An arginine on a loop just beyond a helix marked the binding site on the target, a DUF4880 domain-containing protein from Burkholderiales. The binder was an antibody Fv.

Target sequence: MTASPDEDPVWDAAWTWVQREFDRETFDEAARAELAAWLQADPLHRQRHEEAAQLWRLAGRVPRRTDDGDGHS

Starting antibody: VH: EVQLVQSGAEVKKPGESLKISCKGSGYYFTRGAVGWVRQMPGKGLEWMGMIFPQMSLIYYSEKFKVQVTISADKSISTAYLQWSSLKASDTAMYYCARFPNFDVNYFDYWGQGTLVTVSS VL: DIVMTQTPLSLSVTPGQPASISCRSSQSLVDSDGYTNLHWYLQKPGQSPQLLIYEGSKRFSGVPDRFSGSGSGTDFTLKISRVEAEDVGVYYCMQSLDHIFTFGQGTKVEIK

Backbone model:
Amino acid sequence: MTASPDEDPVWDAAWTWVQREFDRETFDEAARAELAAWLQADPLHRQRHEEAAQLWRLAGRVPRRTDDGDGHS
Amino acid sequence: EVQLVQSGAEVKKPGESLKISCKGSGYYFTRGAVGWVRQMPGKGLEWMGMIFPQMSLIYYSEKFKVQVTISADKSISTAYLQWSSLKASDTAMYYCARFPNFDVNYFDYWGQGTLVTVSS
Amino acid sequence: DIVMTQTPLSLSVTPGQPASISCRSSQSLVDSDGYTNLHWYLQKPGQSPQLLIYEGSKRFSGVPDRFSGSGSGTDFTLKISRVEAEDVGVYYCMQSLDHIFTFGQGTKVEIK
């Protein structure tokens, strides 16, 4: 099957970043700096990252950055 | 142009397996969800469940949770609905429908429907 | 699951006259962000359902302005100001408050 019009490598990268940043055990300062640089590199990166974050919230999979399962966010 | 194209009508016997498909095009398949809706002959619409293909996250109506399996293959922008053992009571029209985008929770475009007939 | 109750279940209307369809939910459909998670669909004879009104009162693209949605909380109304022959079919409300959706029973609209 040829590549569909829905292919979007920046979207794939943005989604990966959203998964990483919401894994509170592994998203350290080095990863945060890497994300900041990636977001600064291109307005499209910022746009896709915001869209990916919105989908993550819509799907109900937003993990808490400090706690799990008790109502804090 | 946004399209959801479903697989063709099926005539099956009780106990047979079946997997029907819903292929999306003209939009970003992984940026929302695809839902499945049943309509029994002469009856109303019943929401069966939905899948978020980006993360293979599936929500089922309690009624359908053990009766069907919802899945997707995001590499070909296709969602699936399948039965391991069909019953005559599964005779119905089955629609797929999508969320338009990543921040929307209502269906805007629907597939044409797949008629499934299960008879002895 | 949230129960959605439509009234009437059948409606016979003279062309050019108004029609009103009620949908009631077993709990409020307004979420914590203030969005109304109630939508209206029309299924014309032999066709797939089509979206008419989303988020309680917003008309979907291409939907004539004779269709309007109103209400909040648990009570919602779809109005057709002047019914035309092309409006025949079954109207459904649907709630999407959380990740488990439900439809109303449907309201069949006919021309008499």

All structures, and all judgments that a swap strengthened, weakened or maintained binding, were computed rather than measured. Each variant was compared with the parent sequence, the best design at that point. Numbering ran sequentially along each chain.

Light-chain His99, which hydrogen-bonded to the backbone of target Leu58 and lay against Ala59, was changed to Asn. The calculation favored this variant, and it became the parent sequence. The asparagine bonded to the target backbone at Leu58, Ala59 and Arg61, while light-chain Asp31 and Leu97 also engaged Arg61. A compact amide probably suited the backbone groups exposed at the helix end.

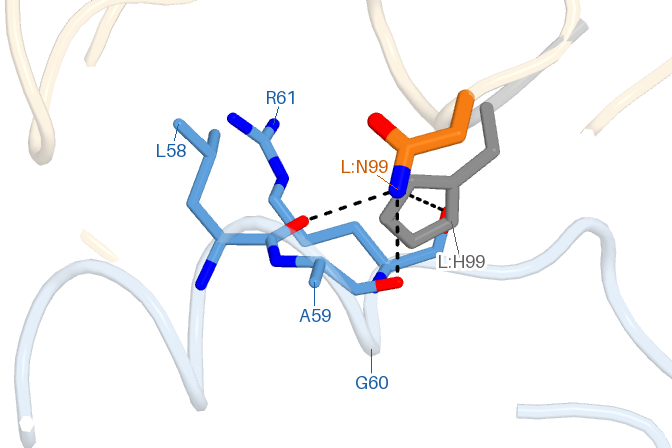
Light-chain His99 to Asn is shown with target Leu58 through Arg61, the old side chain gray, the new one orange and the target's residues blue. In every panel, a dashed line is a polar contact in that particular model; some don't hold up in repeat predictions, and the text doesn't count them.

Heavy-chain Phe99, which rested on target Leu58, was swapped for Ile. Predicted binding was far worse, and the swap was set aside. No reliable pose emerged, so contacts could not explain the loss.

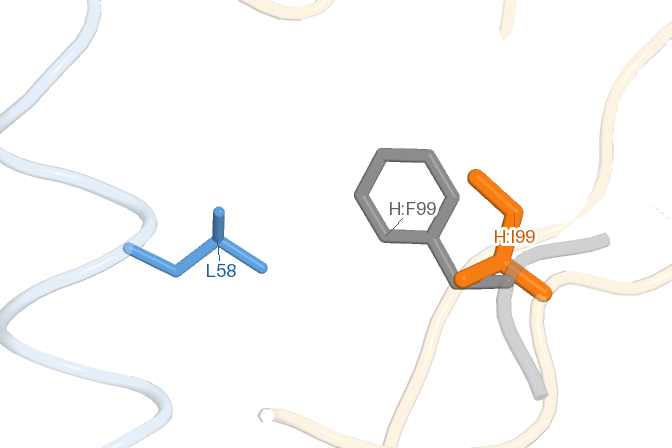
Heavy-chain Phe99 to Ile is shown with target Leu58.

Heavy-chain Thr30 to Ser was paired with heavy-chain Phe102 to Leu. The threonine had hydrogen-bonded to target Asp6, and the phenylalanine had covered target Glu51, Gln54 and Leu55. The calculation disfavored the pair. The serine only grazed target Leu55, and the leucine kept just Glu51; either the lost bond or the reduced coverage could have been responsible.

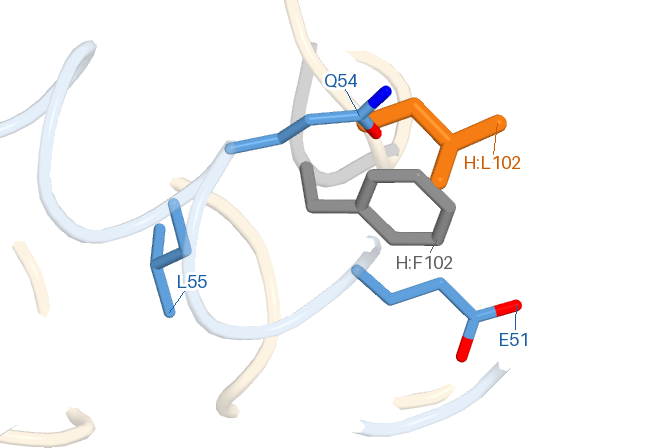
Heavy-chain Phe102 to Leu is shown with target Glu51, Gln54 and Leu55.

Heavy-chain Phe102 to Ser, at that same helical patch, was combined with light-chain Asn37 to Tyr, where the asparagine had hydrogen-bonded to target Arg61. This variant was predicted to bind better, and both swaps were carried forward. The tyrosine kept the bond and added packing against Arg61. The serine's backbone bonded to target Gln54, and heavy-chain Asn101 gained contacts with target Glu51 and Gln54. A smaller residue may have let the loop settle against the helix, but neither swap was tested alone.

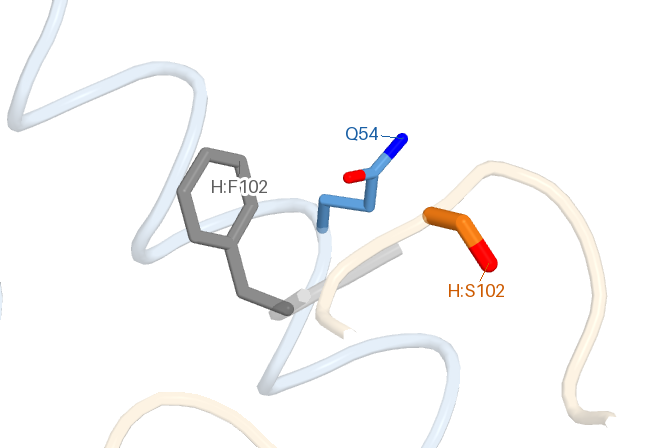
Heavy-chain Phe102 to Ser is shown with target Gln54.

Heavy-chain Phe99 to Ile was tried again in this background, where the ring still lay on target Leu58. The swap was favored by the calculation and entered the parent sequence. The isoleucine scarcely reached Leu58, and heavy-chain Ser102 lost its backbone bond, so contacts did not explain the gain. The reversal suggested that this position's preference depended on its surroundings.

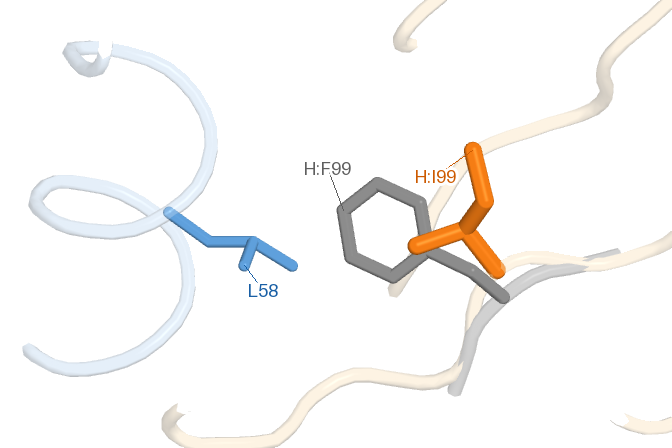
Heavy-chain Phe99 to Ile is shown beside target Leu58.

Heavy-chain Tyr59, which hydrogen-bonded to the backbone of target Ala59 and touched Val62 and Pro63, was changed to Phe. Predicted binding was about the same, and the tyrosine stayed. The phenylalanine retained only target Val62, while light-chain Asn99 gained a bond to the target backbone at Arg61, perhaps offsetting the missing hydroxyl.

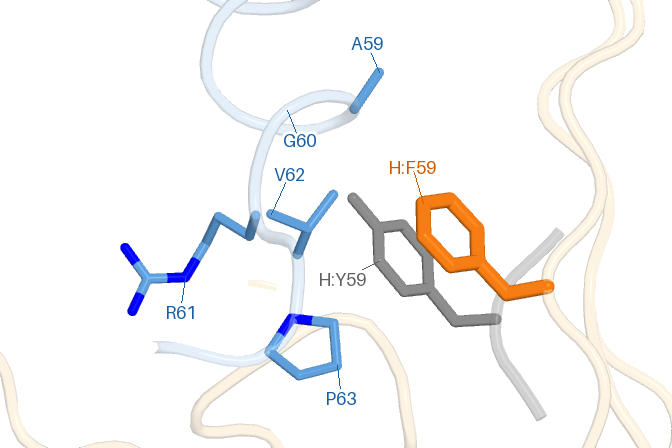
Heavy-chain Tyr59 to Phe is shown with target Ala59 through Pro63.

Heavy-chain Arg31 to Tyr came with light-chain Asn99 to Ser. The arginine had formed salt bridges with target Asp8 and Glu51 and leaned on Trp11; the asparagine had bonded to the backbone at the helix end. The variant was predicted to bind worse. The tyrosine touched target Trp11 and Glu51 without pairing charges, and the serine made no lasting contact. Either loss might have mattered.

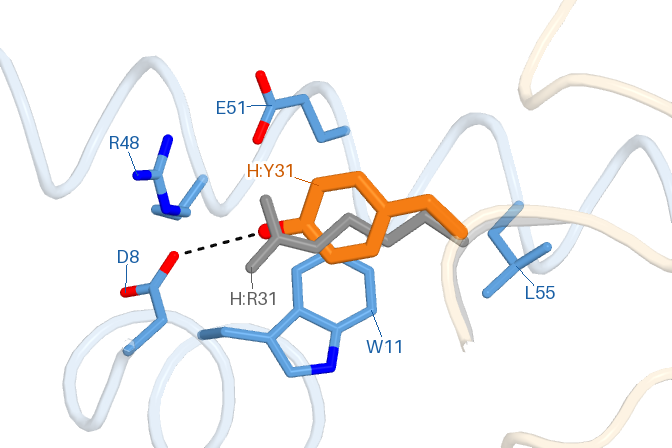
Heavy-chain Arg31 to Tyr is shown with target Asp8, Trp11, Arg48 and Glu51.

Heavy-chain Ile99, in marginal contact with target Leu58, was swapped for Pro. The calculation strongly disfavored this. The proline had no stable target contact, and heavy-chain Asn101 lost its hydrogen bonds to the helix and its packing on target Gln54. Proline's constrained backbone probably distorted the loop.

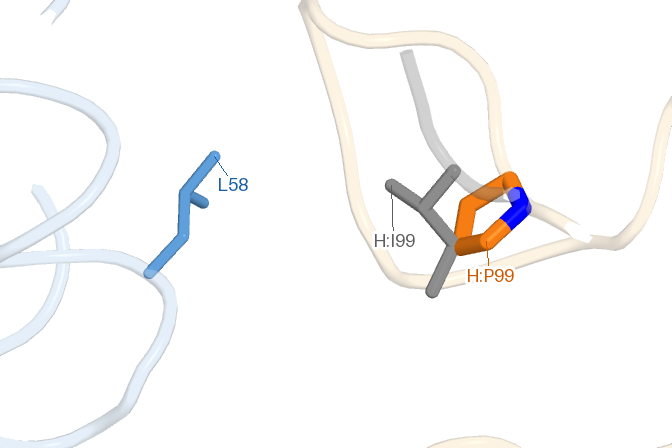
Heavy-chain Ile99 to Pro is shown with target Leu58.

Heavy-chain Tyr28, which only brushed target Ser4, Asp8 and Arg48, was changed to Arg. The prediction hardly moved, and the parent sequence stood. A salt bridge formed with target Asp8, but repulsion from nearby Arg48 may have cancelled its benefit.

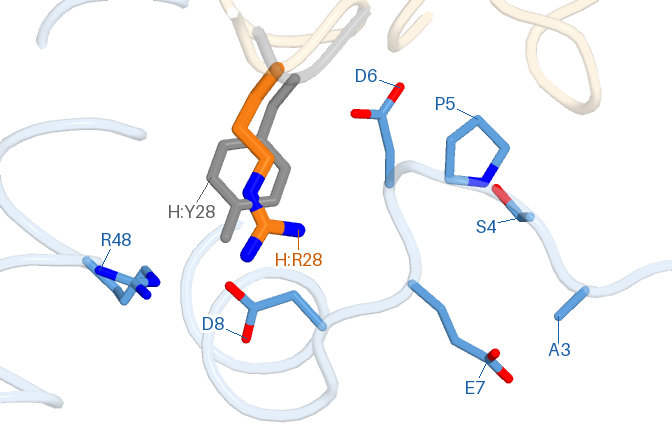
Heavy-chain Tyr28 to Arg is shown with target Ala3 through Asp8 and Arg48.

Heavy-chain Arg31 to Phe was combined with heavy-chain Ser102 to Tyr. The arginine had bridged target Asp8 and Glu51, and the serine had skimmed target Gln54 and Leu58. Worse binding was predicted. The phenylalanine lay against target Trp11 and Glu51, and the tyrosine's backbone bonded to target Gln54. New hydrogen bonds along that loop perhaps failed to repay the lost salt bridges, although the swaps were not separated.

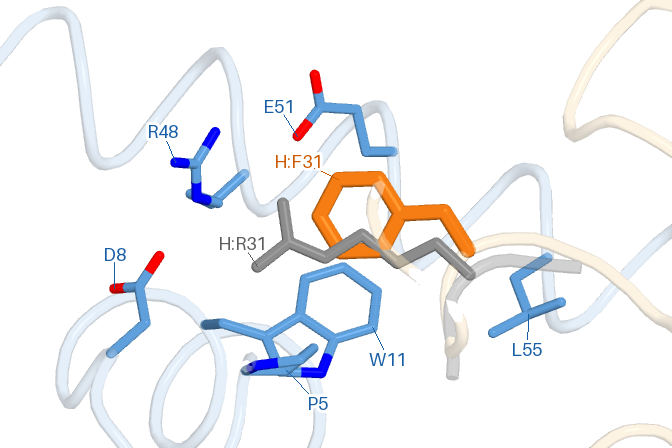
Heavy-chain Arg31 to Phe is shown with target Asp8, Trp11, Arg48 and Glu51.

Light-chain Asp98, which touched target Pro63, was swapped for Tyr. The calculation had no clear preference, so the aspartate remained. The ring spread across target Arg61, Val62 and Pro63 while light-chain Ile100 lost Pro63, possibly an even exchange.

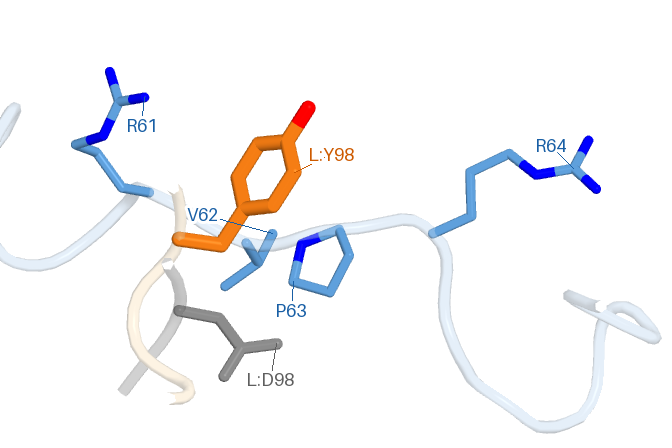
Light-chain Asp98 to Tyr is shown with target Arg61 through Arg64.

Heavy-chain Gln54 to Phe accompanied heavy-chain Asp103 to Ser. The glutamine had hydrogen-bonded to target Trp11 while nestling among Trp11, Trp15 and Leu55; the aspartate had bonded to target Gln54. This variant was disfavored by the calculation. The phenylalanine touched the tryptophans but lost the bond and Leu55, and the serine bonded through its backbone to target Arg57. Losing either original polar contact could have been costly.

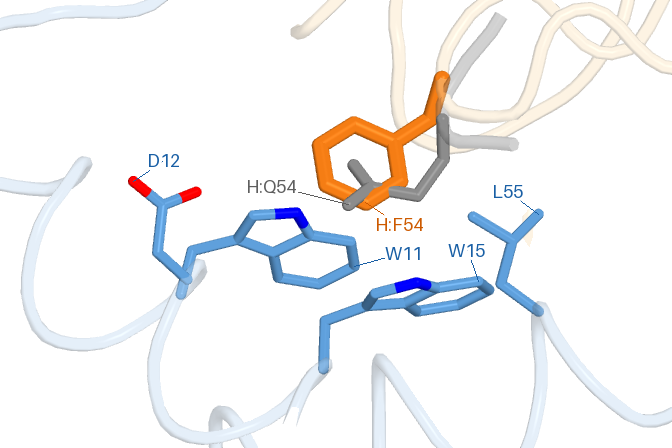
Heavy-chain Gln54 to Phe is shown with target Trp11, Asp12, Trp15 and Leu55.

Heavy-chain Asn101, which bonded to the target backbone at Glu51 and Leu55 and sat against target Gln54 and Leu55, was changed to Gln. The variant was predicted to bind worse. The glutamine merely rested on target Glu51, suggesting that the extra methylene carried the amide out of register with the helix.

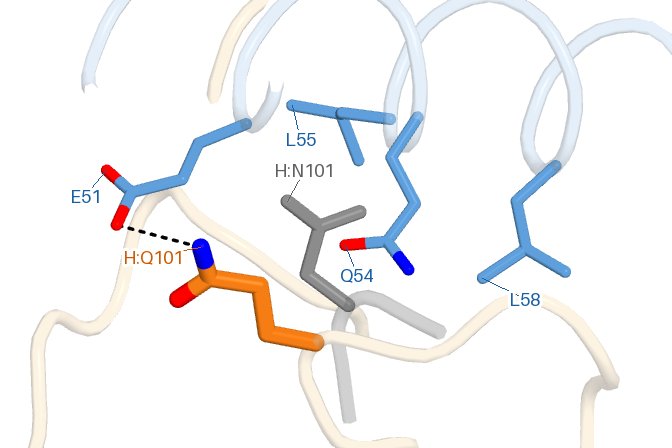
Heavy-chain Asn101 to Gln is shown with target Glu51, Gln54, Leu55 and Leu58.

Heavy-chain Ser102, at the fringe of target Gln54 and Leu58, was swapped for Asn. Computed binding was essentially unchanged, and the serine was kept. The asparagine made the same faint contacts, so this side chain probably contributed little directly.

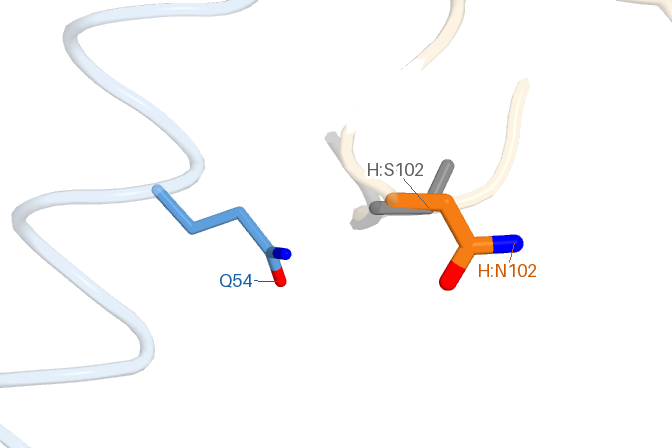
Heavy-chain Ser102 to Asn is shown with target Gln54.

Light-chain Asp98 to Asn and light-chain Ile100 to Leu altered residues that both touched target Pro63. The pair was neutral in the calculation and was not adopted. Both replacements still met Pro63, and the asparagine added target Val62. Similar shapes apparently sufficed on this nonpolar stretch.

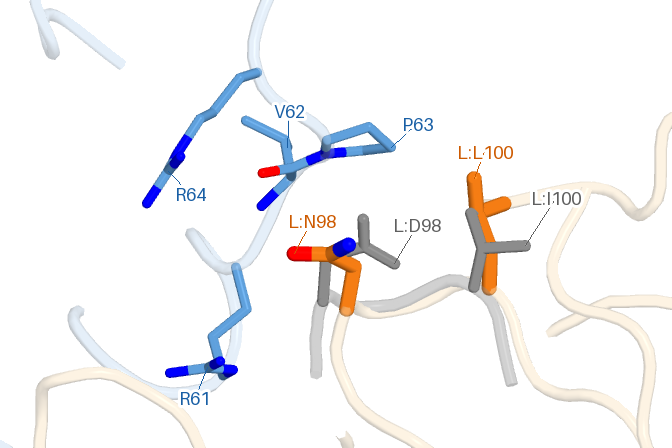
Light-chain Asp98 to Asn and Ile100 to Leu are shown with target Arg61 through Arg64.

Light-chain Asp33, a salt-bridge partner of target Arg61, was changed to Asn. Predicted binding held level, and the parent sequence was retained. The asparagine only grazed target Arg64, and light-chain Asp31 and Tyr37 also lost their polar links to Arg61. The contacts did not explain this tolerance, though salt bridges exposed to water often contribute little.

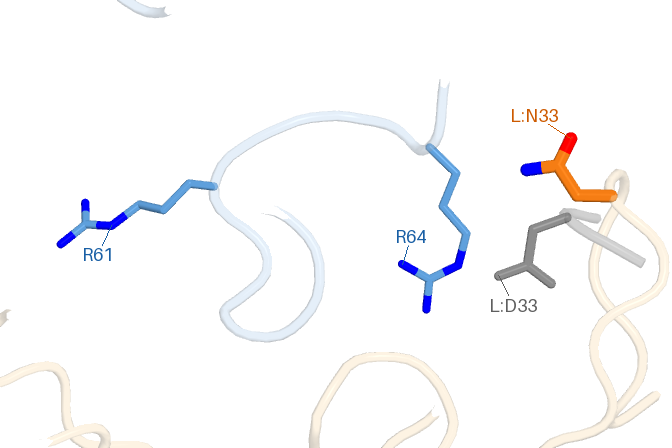
Light-chain Asp33 to Asn is shown with target Arg61 and Arg64.

Heavy-chain Phe29, which had no persistent target contact, was swapped for Tyr. The calculation rated the two alike, and the phenylalanine stayed. The tyrosine likewise stood clear of the target, presumably leaving its hydroxyl nothing to add.

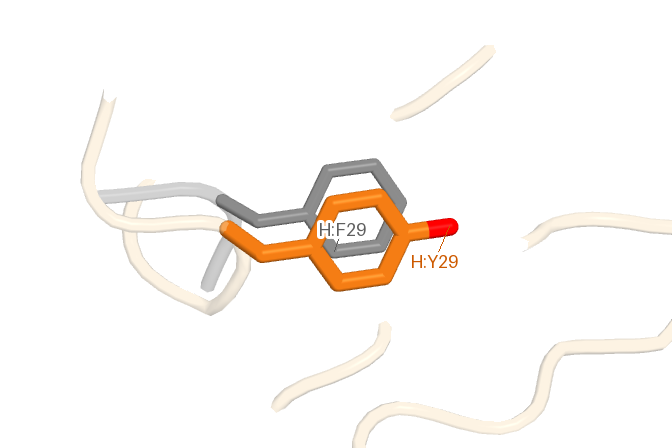
Heavy-chain Phe29 to Tyr is shown, with no target residue near enough to draw.

Heavy-chain Gln54 to Asn was paired with light-chain Tyr37 to Trp. The old residues had hydrogen-bonded to and lain against target Trp11 and Arg61, respectively. Much worse binding was predicted. The shorter amide kept its bond to Trp11 but no longer packed against it. The new tryptophan touched target Leu58 and Arg61 without a hydrogen bond, and light-chain Asp33 lost its salt bridge. Since similar polar losses at Arg61 had been tolerated, looser packing at Trp11 or the added bulk seemed likelier causes.

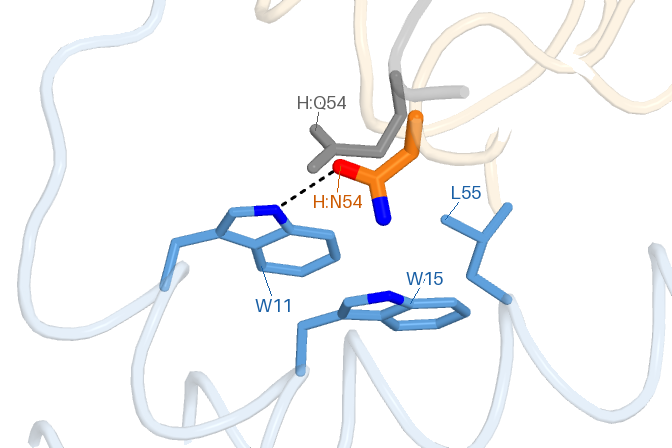
Heavy-chain Gln54 to Asn is shown with target Trp11, Trp15 and Leu55.

The best design overall carried light-chain His99 to Asn and Asn37 to Tyr, with heavy-chain Phe102 to Ser and Phe99 to Ile. It was predicted to bind far better than the start, with a confidently modelled interface.

Final antibody: VH: EVQLVQSGAEVKKPGESLKISCKGSGYYFTRGAVGWVRQMPGKGLEWMGMIFPQMSLIYYSEKFKVQVTISADKSISTAYLQWSSLKASDTAMYYCARIPNSDVNYFDYWGQGTLVTVSS VL: DIVMTQTPLSLSVTPGQPASISCRSSQSLVDSDGYTYLHWYLQKPGQSPQLLIYEGSKRFSGVPDRFSGSGSGTDFTLKISRVEAEDVGVYYCMQSLDNIFTFGQGTKVEIK

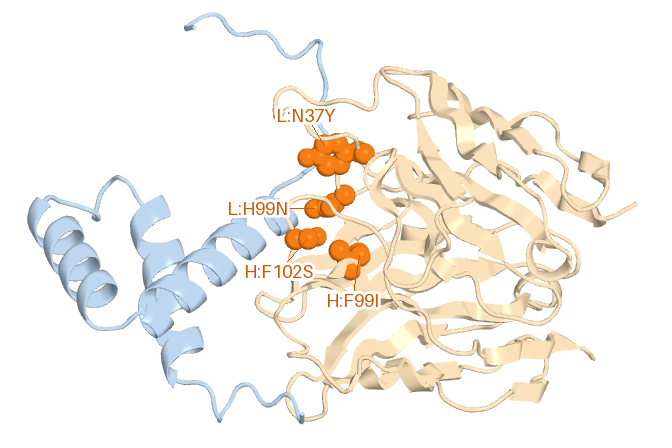
The whole final complex is shown with the target pale blue, the binder pale orange and side chains differing from the start as orange spheres.

The predictions most clearly favored short amides that reached the target backbone: Asn at light-chain 99 and heavy-chain 101. Evidence from paired swaps also supported heavy-chain Arg31 between target Asp8 and Glu51, heavy-chain Gln54 against the target tryptophans, light-chain Tyr37 on target Arg61, and a small polar residue at heavy-chain 102. Heavy-chain Phe52, Met55 and Leu57 supplied nonpolar contacts around target Ala59 but were never varied. Ile at heavy-chain 99 was favored only once heavy-chain Ser102 and light-chain Tyr37 were present. The calculation disfavored Pro there, a longer amide at heavy-chain 101, and variants that placed aromatic rings at heavy-chain 31 or 54 or combined heavy-chain Asn54 with light-chain Trp37. Extra charge or bulk at the rim, at heavy-chain 28 or light-chain 98, brought no predicted gain.